Substitutions in an antibody Fv modelled against a GntR-family regulatory protein

The starting design was an antibody Fv set against the helices and adjoining loops of a GntR-family regulatory protein from Micromonosporaceae.

Target sequence: MSEAAYLQVARDIREQVSSGQLKPGDKLPSFAALCESYGVSNTVIRAAMLLLKAEGLIDGRQGKGVYITKTPPR

Starting design: VH: QVQLVQSGAEVKKPGASVKVSCKASGYSFELHAINWMRQAPGQGLEWMGWIWANGGRKTYADKFQGRVTFTLDTSISTAYMELSRLRSDDTAVYYCARGRGFKMNLKYWGQGTLVTVSS VL: DVVMTQSPLSLPVTLGQPASISCRSSQSVLASSGFTPLHWYLQKPGQSPQLLIYLVSNRASGVPDRFSGSGSGTDFTLKISRVEAEDVGVYYCMQVLDGRPTFGQGTKLEIK

The two are predicted to dock like this:
């Protein structure tokens, strides 16, 4: 199944939170590190982050980075 | 310039413990897991577990559960692996490695630490 | 745990010829996200392992384009289009499904 890359990245991060590999309060790696981890462009990571922020799963702290804010529903 | 620098070679007797250090530089230490592997002479790679510097969360491979302990000193960006009740078949080169982000594609490896267990 | 089986375990190759290494997993390495965390490493004599290919087919920085990876599900292949002397060493596949890595047994590549 072909799916837009940013949706795949967003789902992977949600799954890491629901499995407990990421927890509320955890800080995400830099966008550059995320690009390398997923083998995708900065544009893809930004789109994934916008989606996750709109869902309330992550939040940005100016000058401090991006953090997990809640566990997604089961 | 991500670097992982491990402590030097050790010689131990059976029944002793060993603690290997892995000092990280060139990245935000709290953001990435440190994985520990070992490789017995002439053998393949074996994963021992990981510890995530952010939050100190850890997982041990089943084979090492109860004998291995991972710890961190975040003030000096250093991870530690302690293996207790050493046996001769624990003789190996021990590696720490950091992945690029979340998929643990283990890009950055320490130089390895030879631990020899002999009577 | 997911068992990774490499074939062949020993691979003598004539310089300049192609080489192919197979890696099979005991269960699918496809995560529900759609990513396949299957990576390839080369350990040259006397060195630490180095990442060659990540997520099946992505070359790590500095890895020559003669290296390529492919596969899906349970069957994966590393190819070297033209073997050079510097390619000698042991090649490992590794899966990282569910955050618990396992390695294949290794494939020793030698120039014959």
């Amino acid at each position: 199944m072909s799916e837009a890359a940013y949706l795949q990245v967003a789902r992977d991060i949600r799954e890491q939170v629901s499995s407990g590999q990421l927890k509320p309060g955890d800080k995400l790696p830099s966008f550059a590190a995320l690009c390398e981890s997923y083998g995708v462009s900065n544009t893809v990571i930004r789109a994934a982050m916008l989606l996750l922020k709109a869902e309330g799963l992550i939040d940005g702290r100016q000058g401090k980075g991006v953090y997990i804010t809640k566990t997604p529903p089961r | 310039q991500v670097q992982l620098v491990q402590s030097g070679a050790e010689v131990k007797k059976p029944g002793a413990s060993v603690k290997v250090s892995c000092k990280a530089s060139g990245y935000s230490f709290e953001l990435h897991a440190i994985n520990w592997m070992r490789q017995a002479p002439g053998q393949g790679l074996e994963w021992m577990g990981w510890i995530w510097a952010n939050g100190g969360r850890k997982t041990y491979a089943d084979k090492f559960q109860g004998r291995v302990t991972f710890t961190l000193d975040t003030s000096i960006s250093t991870a530690y692996m302690e293996l207790s009740r050493l046996r001769s078949d624990d003789t190996a080169v021990y590696y720490c490695a950091r992945g690029r982000g979340f998929k643990m594609n283990l890009k950055y490896w320490g130089q390895g630490t030879l631990v020899t267990v002999s009577s | 745990d997911v068992v990774m089986t490499q074939s062949p375990l020993s691979l003598p190759v004539t310089l300049g010829q192609p080489a192919s290494i197979s890696c099979r997993s005991s269960q699918s390495v496809l995560a529900s996200s759609g990513f396949t965390p299957l990576h390839w490493y080369l350990q040259k004599p006397g060195q630490s392992p180095q990442l060659l290919i990540y997520l099946v087919s992505n070359r790590a920085s500095g890895v020559p384009d003669r290296f390529s990876g492919s596969g899906s599900g349970t069957d994966f292949t590393l190819k070297i289009s033209r073997v050079e002397a510097e390619d000698v060493g042991v090649y490992y596949c590794m899966q990282v499904l569910d955050g618990r890595p396992t390695f294949g047994q290794g494939t020793k590549l030698e120039i014959k």

All structures and binding outcomes described here were computed, not measured. Residues are numbered sequentially along each chain, with H: and L: marking the heavy and light chains; target residues have no prefix.

In the starting model, H:F102 of CDR-H3 lay among Q16, L22, L28, P29 and L34, and its backbone hydrogen-bonded to S37. On either side, H:R100 formed a salt bridge with E36 and H:K103 formed one with D12. H:L31, H:W52 and H:R57 covered the target loop from L22 to K27. In the light chain, L:S32 and L:S33 made hydrogen bonds along the helix bearing R11, D12 and E15, while L:F35 and L:L55 both rested against Y38. Each variant was compared with the parent sequence, meaning the best design at that point.

(1) L:F35I, in CDR-L1, ranked lower than the parent sequence. The phenylalanine had lain against Q8, V9, D12 and Y38, whereas the variant could not be placed reliably. A shorter, branched side chain may have been unable to span the two helices as the flat ring did.

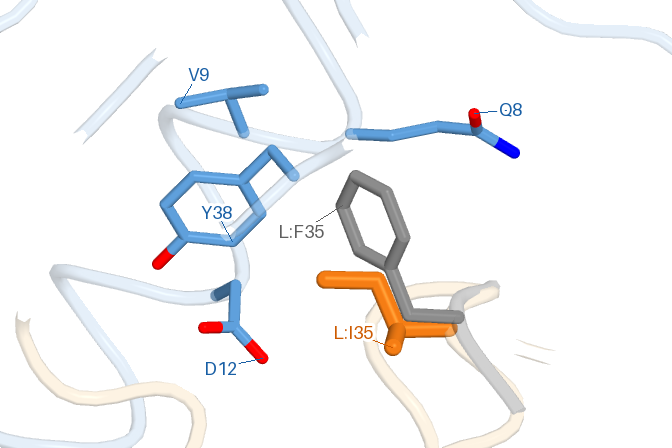
L:F35I laid onto the parent pose, with the old side chain in gray, the new one in orange and target residues Q8, V9, D12 and Y38 in blue. Here and below, any dashes link polar atoms that lie close in one sampled model; some don't hold up in repeat predictions, and the text doesn't count them.

(2) With L:S33D, also in CDR-L1, computed binding went down. The serine had hydrogen-bonded to D12 and, through its backbone, to R11 and E15. No dependable pose emerged for the variant, but a carboxylate so near D12 and E15 would plausibly be repelled.

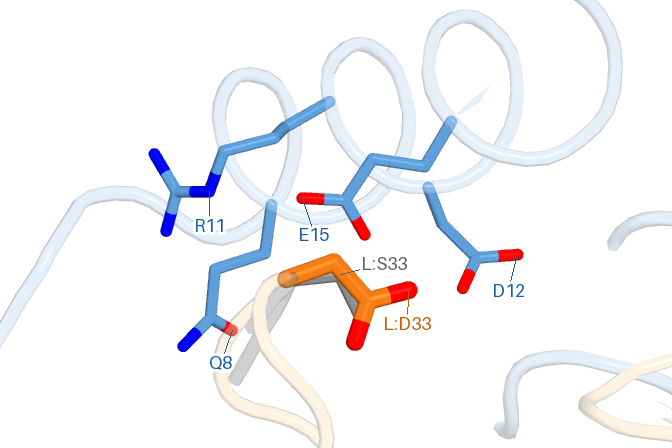
L:S33D laid onto the parent pose, beside target residues Q8, R11, D12 and E15.

(3) H:K107D came out behind in the prediction. This CDR-H3 lysine had no consistent target contact, and the variant's placement was uncertain, so contacts did not explain the result. Reversing the charge near the acidic E36 was one possible cause.

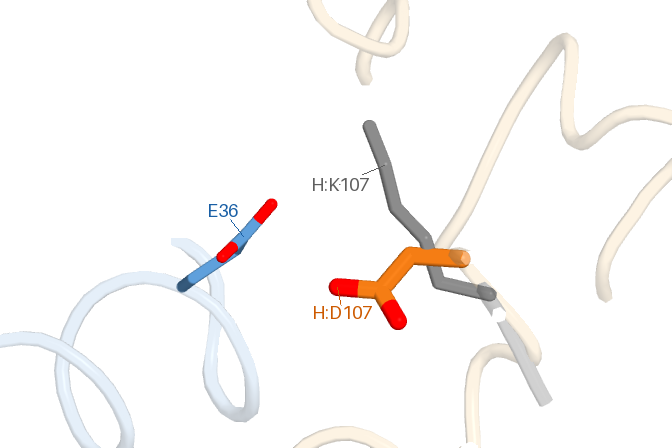
H:K107D with target residue E36.

(4) L:F35Y was inferior by the score. Tyrosine retained the ring that had met Q8, V9, D12 and Y38, yet the model settled on no clear arrangement. Aromatic character alone therefore seemed insufficient, perhaps because the added hydroxyl lacked room or a hydrogen-bonding partner.

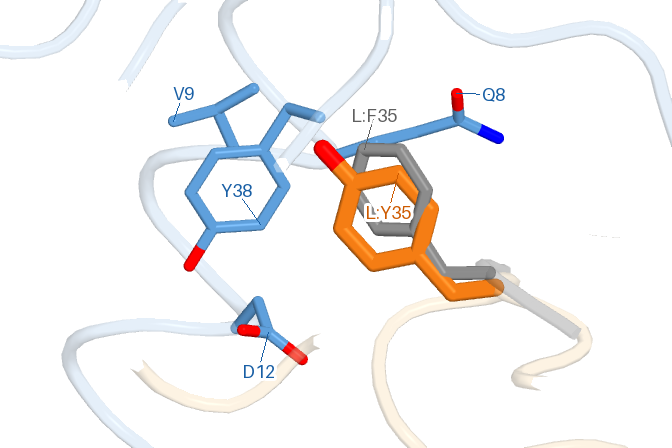
L:F35Y superimposed on the parent pose, with target residues Q8, V9, D12 and Y38.

(5) For H:N54F, in CDR-H2, the predicted effect was negative. The asparagine had only grazed D26 and K27, and the variant had no trustworthy pose. A bulky nonpolar ring was probably a poor match for this charged stretch of loop.

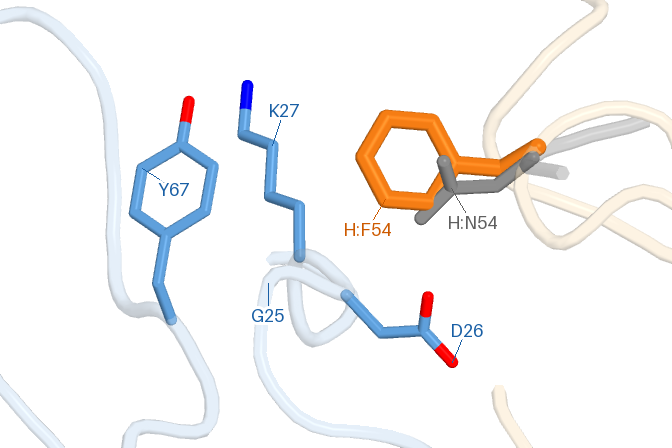
H:N54F with target residues G25, D26, K27 and Y67.

(6) H:F102R ranked about level with the parent sequence and was not kept. Arginine touched Q21 in place of the largely hydrophobic patch occupied by phenylalanine, and the backbone bond to S37 disappeared. Elsewhere, H:R100 stopped packing against E36, while H:K107 gained a salt bridge to it. The new ion pair may have offset the losses in a rearranged interface.

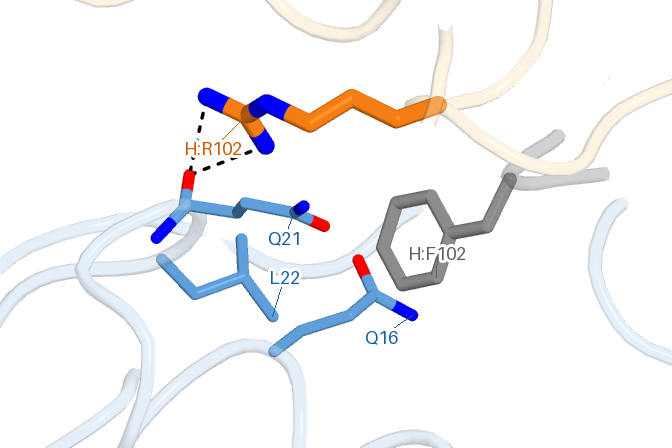
H:F102R with the parent binder laid onto the variant's pose, near target residues Q16, Q21 and L22.

(7) L:F35N lowered computed binding. The variant gave no reliable contacts to compare with those of the ring at Q8, V9, D12 and Y38. A small polar amide would be expected to cover the nonpolar surfaces of V9 and Y38 poorly.

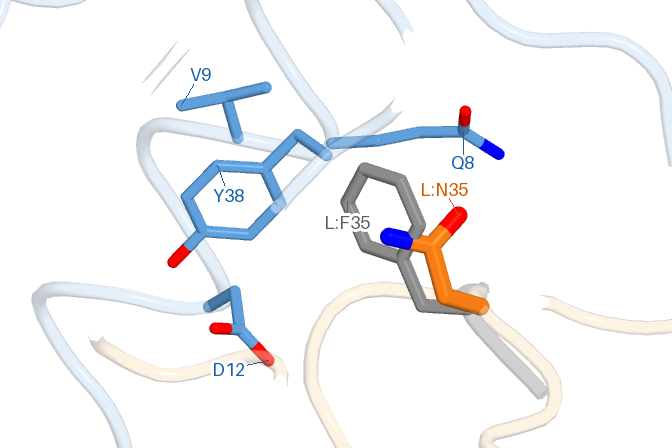
L:F35N laid onto the parent pose, among target residues Q8, V9, D12 and Y38.

(8) L:F35S also ranked lower, and its position on the target was unresolved. Serine removed nearly all the bulk that had reached from Q8 and V9 to Y38. Together with the isoleucine, tyrosine and asparagine variants, this suggested a preference for a flat, wholly nonpolar ring.

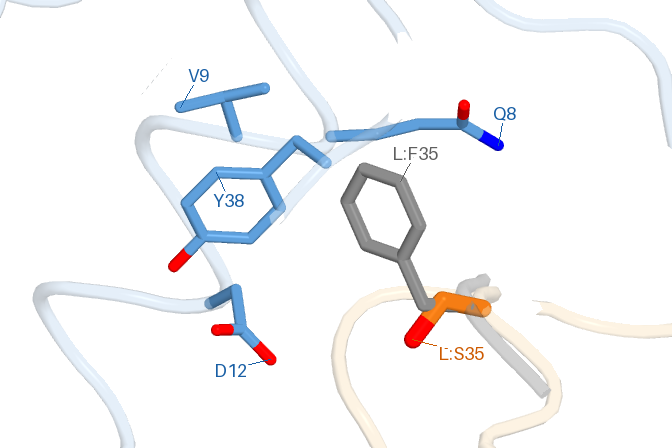
L:F35S overlaid on the parent pose, with target residues Q8, V9, D12 and Y38.

(9) H:R100A came out ahead in the prediction and became the parent sequence. Alanine gave up the salt bridge with E36 but still touched that residue. Further along CDR-H3, H:F102 reached I13, the backbone of H:K103 hydrogen-bonded to S37, and H:N105 bonded to the backbone of E36. Removing the long side chain apparently let the loop seat more closely, which may have been worth more than the ion pair.

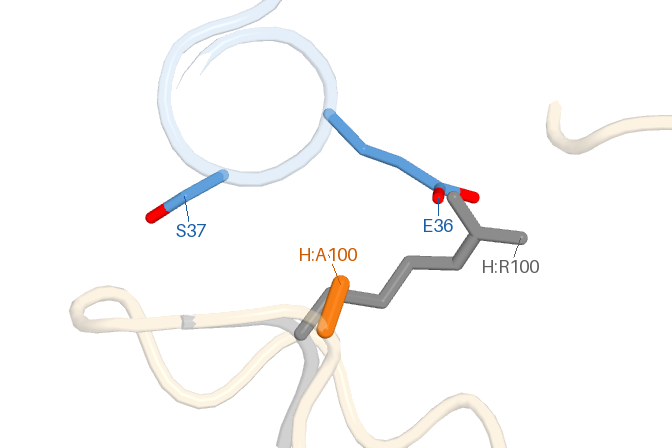
H:R100A with target residues E36 and S37.

(10) The framework substitution L:Y54Q left computed binding essentially unchanged and was not carried forward. Tyrosine had rested on G39, whereas glutamine hydrogen-bonded to the backbone of E36. Because H:N105 lost its own bond to that backbone, the change seemed to exchange one donor for another.

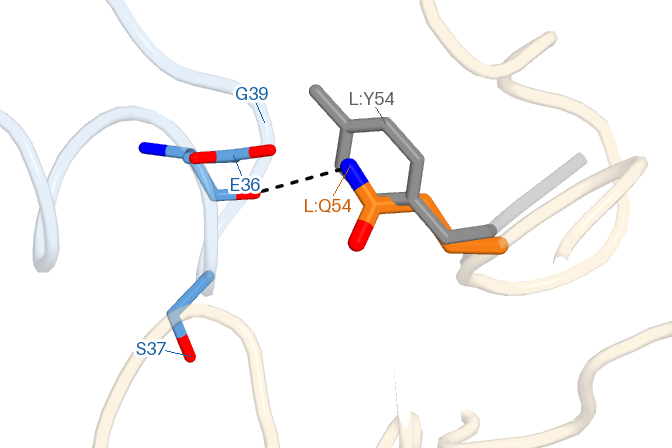
L:Y54Q with target residues E36, S37 and G39.

(11) H:K103Q was superior by the score and joined H:R100A in the parent sequence. Glutamine replaced the salt bridge to D12 with a hydrogen bond, kept the backbone bond to S37 and the contact with Y38, and added packing against S37. H:A100 now touched S37 too, and H:N105 hydrogen-bonded to both its side chain and its backbone, although L:S33 lost its bond to D12. The neutral amide may have satisfied D12 while allowing CDR-H3 to close around the helix end at S37.

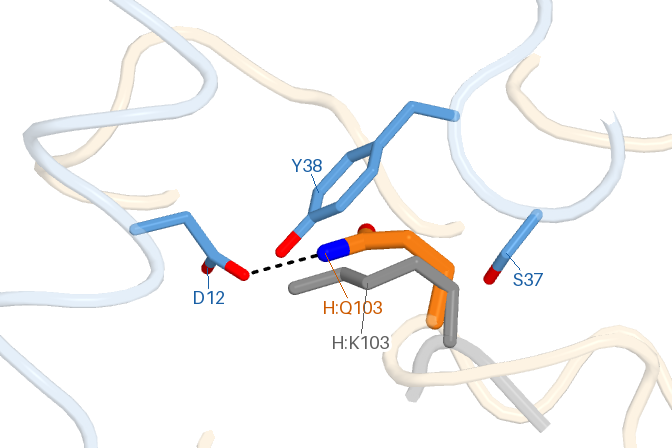
H:K103Q with target residues D12, S37 and Y38.

(12) With H:L31V, in CDR-H1, computed binding went up, and the substitution was retained. Leucine had contacted only K27, while valine lay against K27, L28 and P29. Its compact shape, branched close to the backbone, probably followed this target loop more closely.

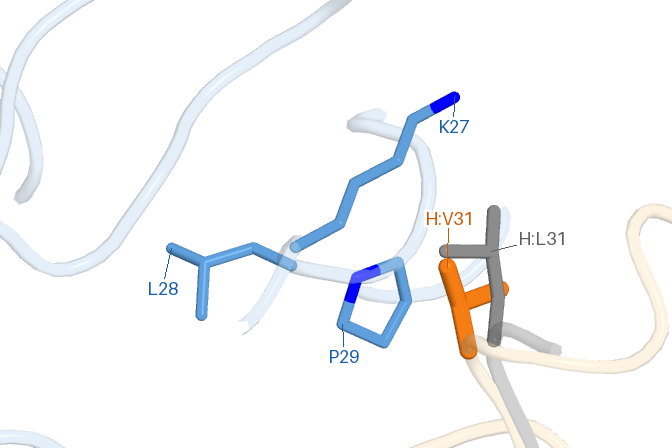
H:L31V with target residues K27, L28 and P29.

(13) H:F102W had a negative predicted effect. Tryptophan kept the contacts with I13, L22, L28 and P29 but lost Q16, L34, Y38 and the backbone bond to S37. H:A100, H:G101 and H:N105 also each lost an interaction with S37. The larger ring system seemed to fit only part of the patch and to push the neighboring residues off the helix end.

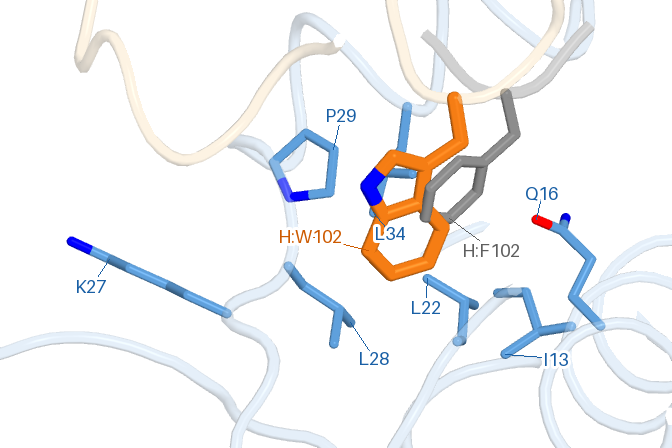
H:F102W with target residues I13, Q16, L22, K27, L28, P29 and L34.

(14) L:L55F, in CDR-L2, ranked far lower than the parent sequence. Both side chains touched Y38, and the visible losses lay in the heavy chain: H:G101 lost its backbone bond to S37, and H:N105 lost packing and a hydrogen bond there. The extra bulk may have displaced CDR-H3 even though the local contact survived.

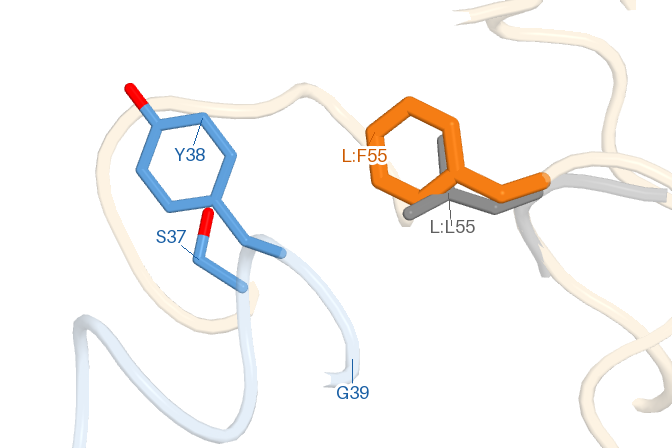
L:L55F with target residues S37, Y38 and G39.

(15) H:G101S came out behind in the prediction. Glycine had hydrogen-bonded to S37 through its backbone, whereas serine pressed against L34 and S37 without that bond. H:N105 also lost its packing on S37 and its bond to the S37 backbone. Even a small side chain appeared to obstruct the close approach of CDR-H3.

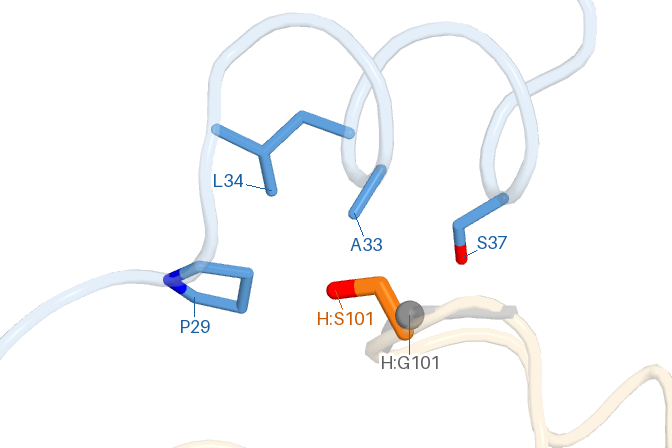
H:G101S with target residues P29, A33, L34 and S37.

The best design overall was variant 12, which carried H:L31V, H:R100A and H:K103Q. It ranked far higher than the starting design, and its interface was predicted with moderate confidence.

Final design: VH: QVQLVQSGAEVKKPGASVKVSCKASGYSFEVHAINWMRQAPGQGLEWMGWIWANGGRKTYADKFQGRVTFTLDTSISTAYMELSRLRSDDTAVYYCARGAGFQMNLKYWGQGTLVTVSS VL: DVVMTQSPLSLPVTLGQPASISCRSSQSVLASSGFTPLHWYLQKPGQSPQLLIYLVSNRASGVPDRFSGSGSGTDFTLKISRVEAEDVGVYYCMQVLDGRPTFGQGTKLEIK

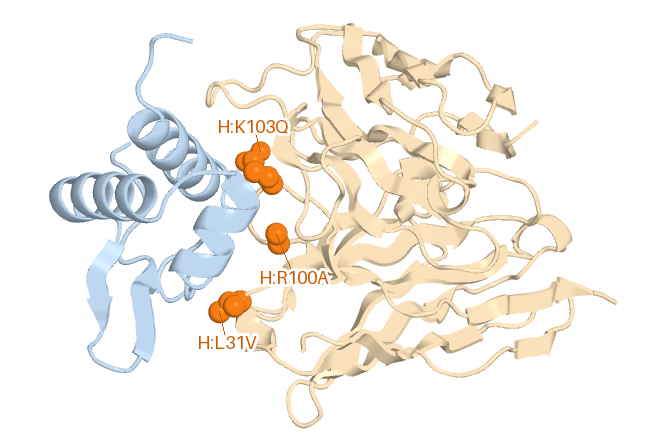
The whole final complex, with the target in pale blue, the binder in pale orange and the side chains changed by H:L31V, H:R100A and H:K103Q as orange spheres.

Against this target, the predictions favored a CDR-H3 fitted closely around E36, S37 and Y38. That fit involved a small side chain at H:A100, none at H:G101, and neutral hydrogen-bonding amides at H:Q103 and H:N105. H:F102 occupied the hydrophobic patch formed by I13, L22, L28, P29 and L34, although the level result for arginine in the starting design left open whether phenylalanine was essential. Around this center, the preferred residues were compact H:V31 on the loop from K27 to P29, the nonpolar ring of L:F35 between V9 and Y38, and the moderately sized L:L55 on Y38. Polar residues completed the final model, with L:S32 and L:S33 along R11, D12 and E15, H:N54 and H:R57 at D26, and H:K107 paired with E36.

The predictions disfavored acidic replacements for L:S33 and H:K107, every tested replacement for L:F35, and the bulkier residues tried at H:N54, H:G101 and especially L:L55, as well as tryptophan in place of H:F102. Close packing and hydrogen bonding around S37 appeared to count for more than the salt bridges of H:R100 and H:K103.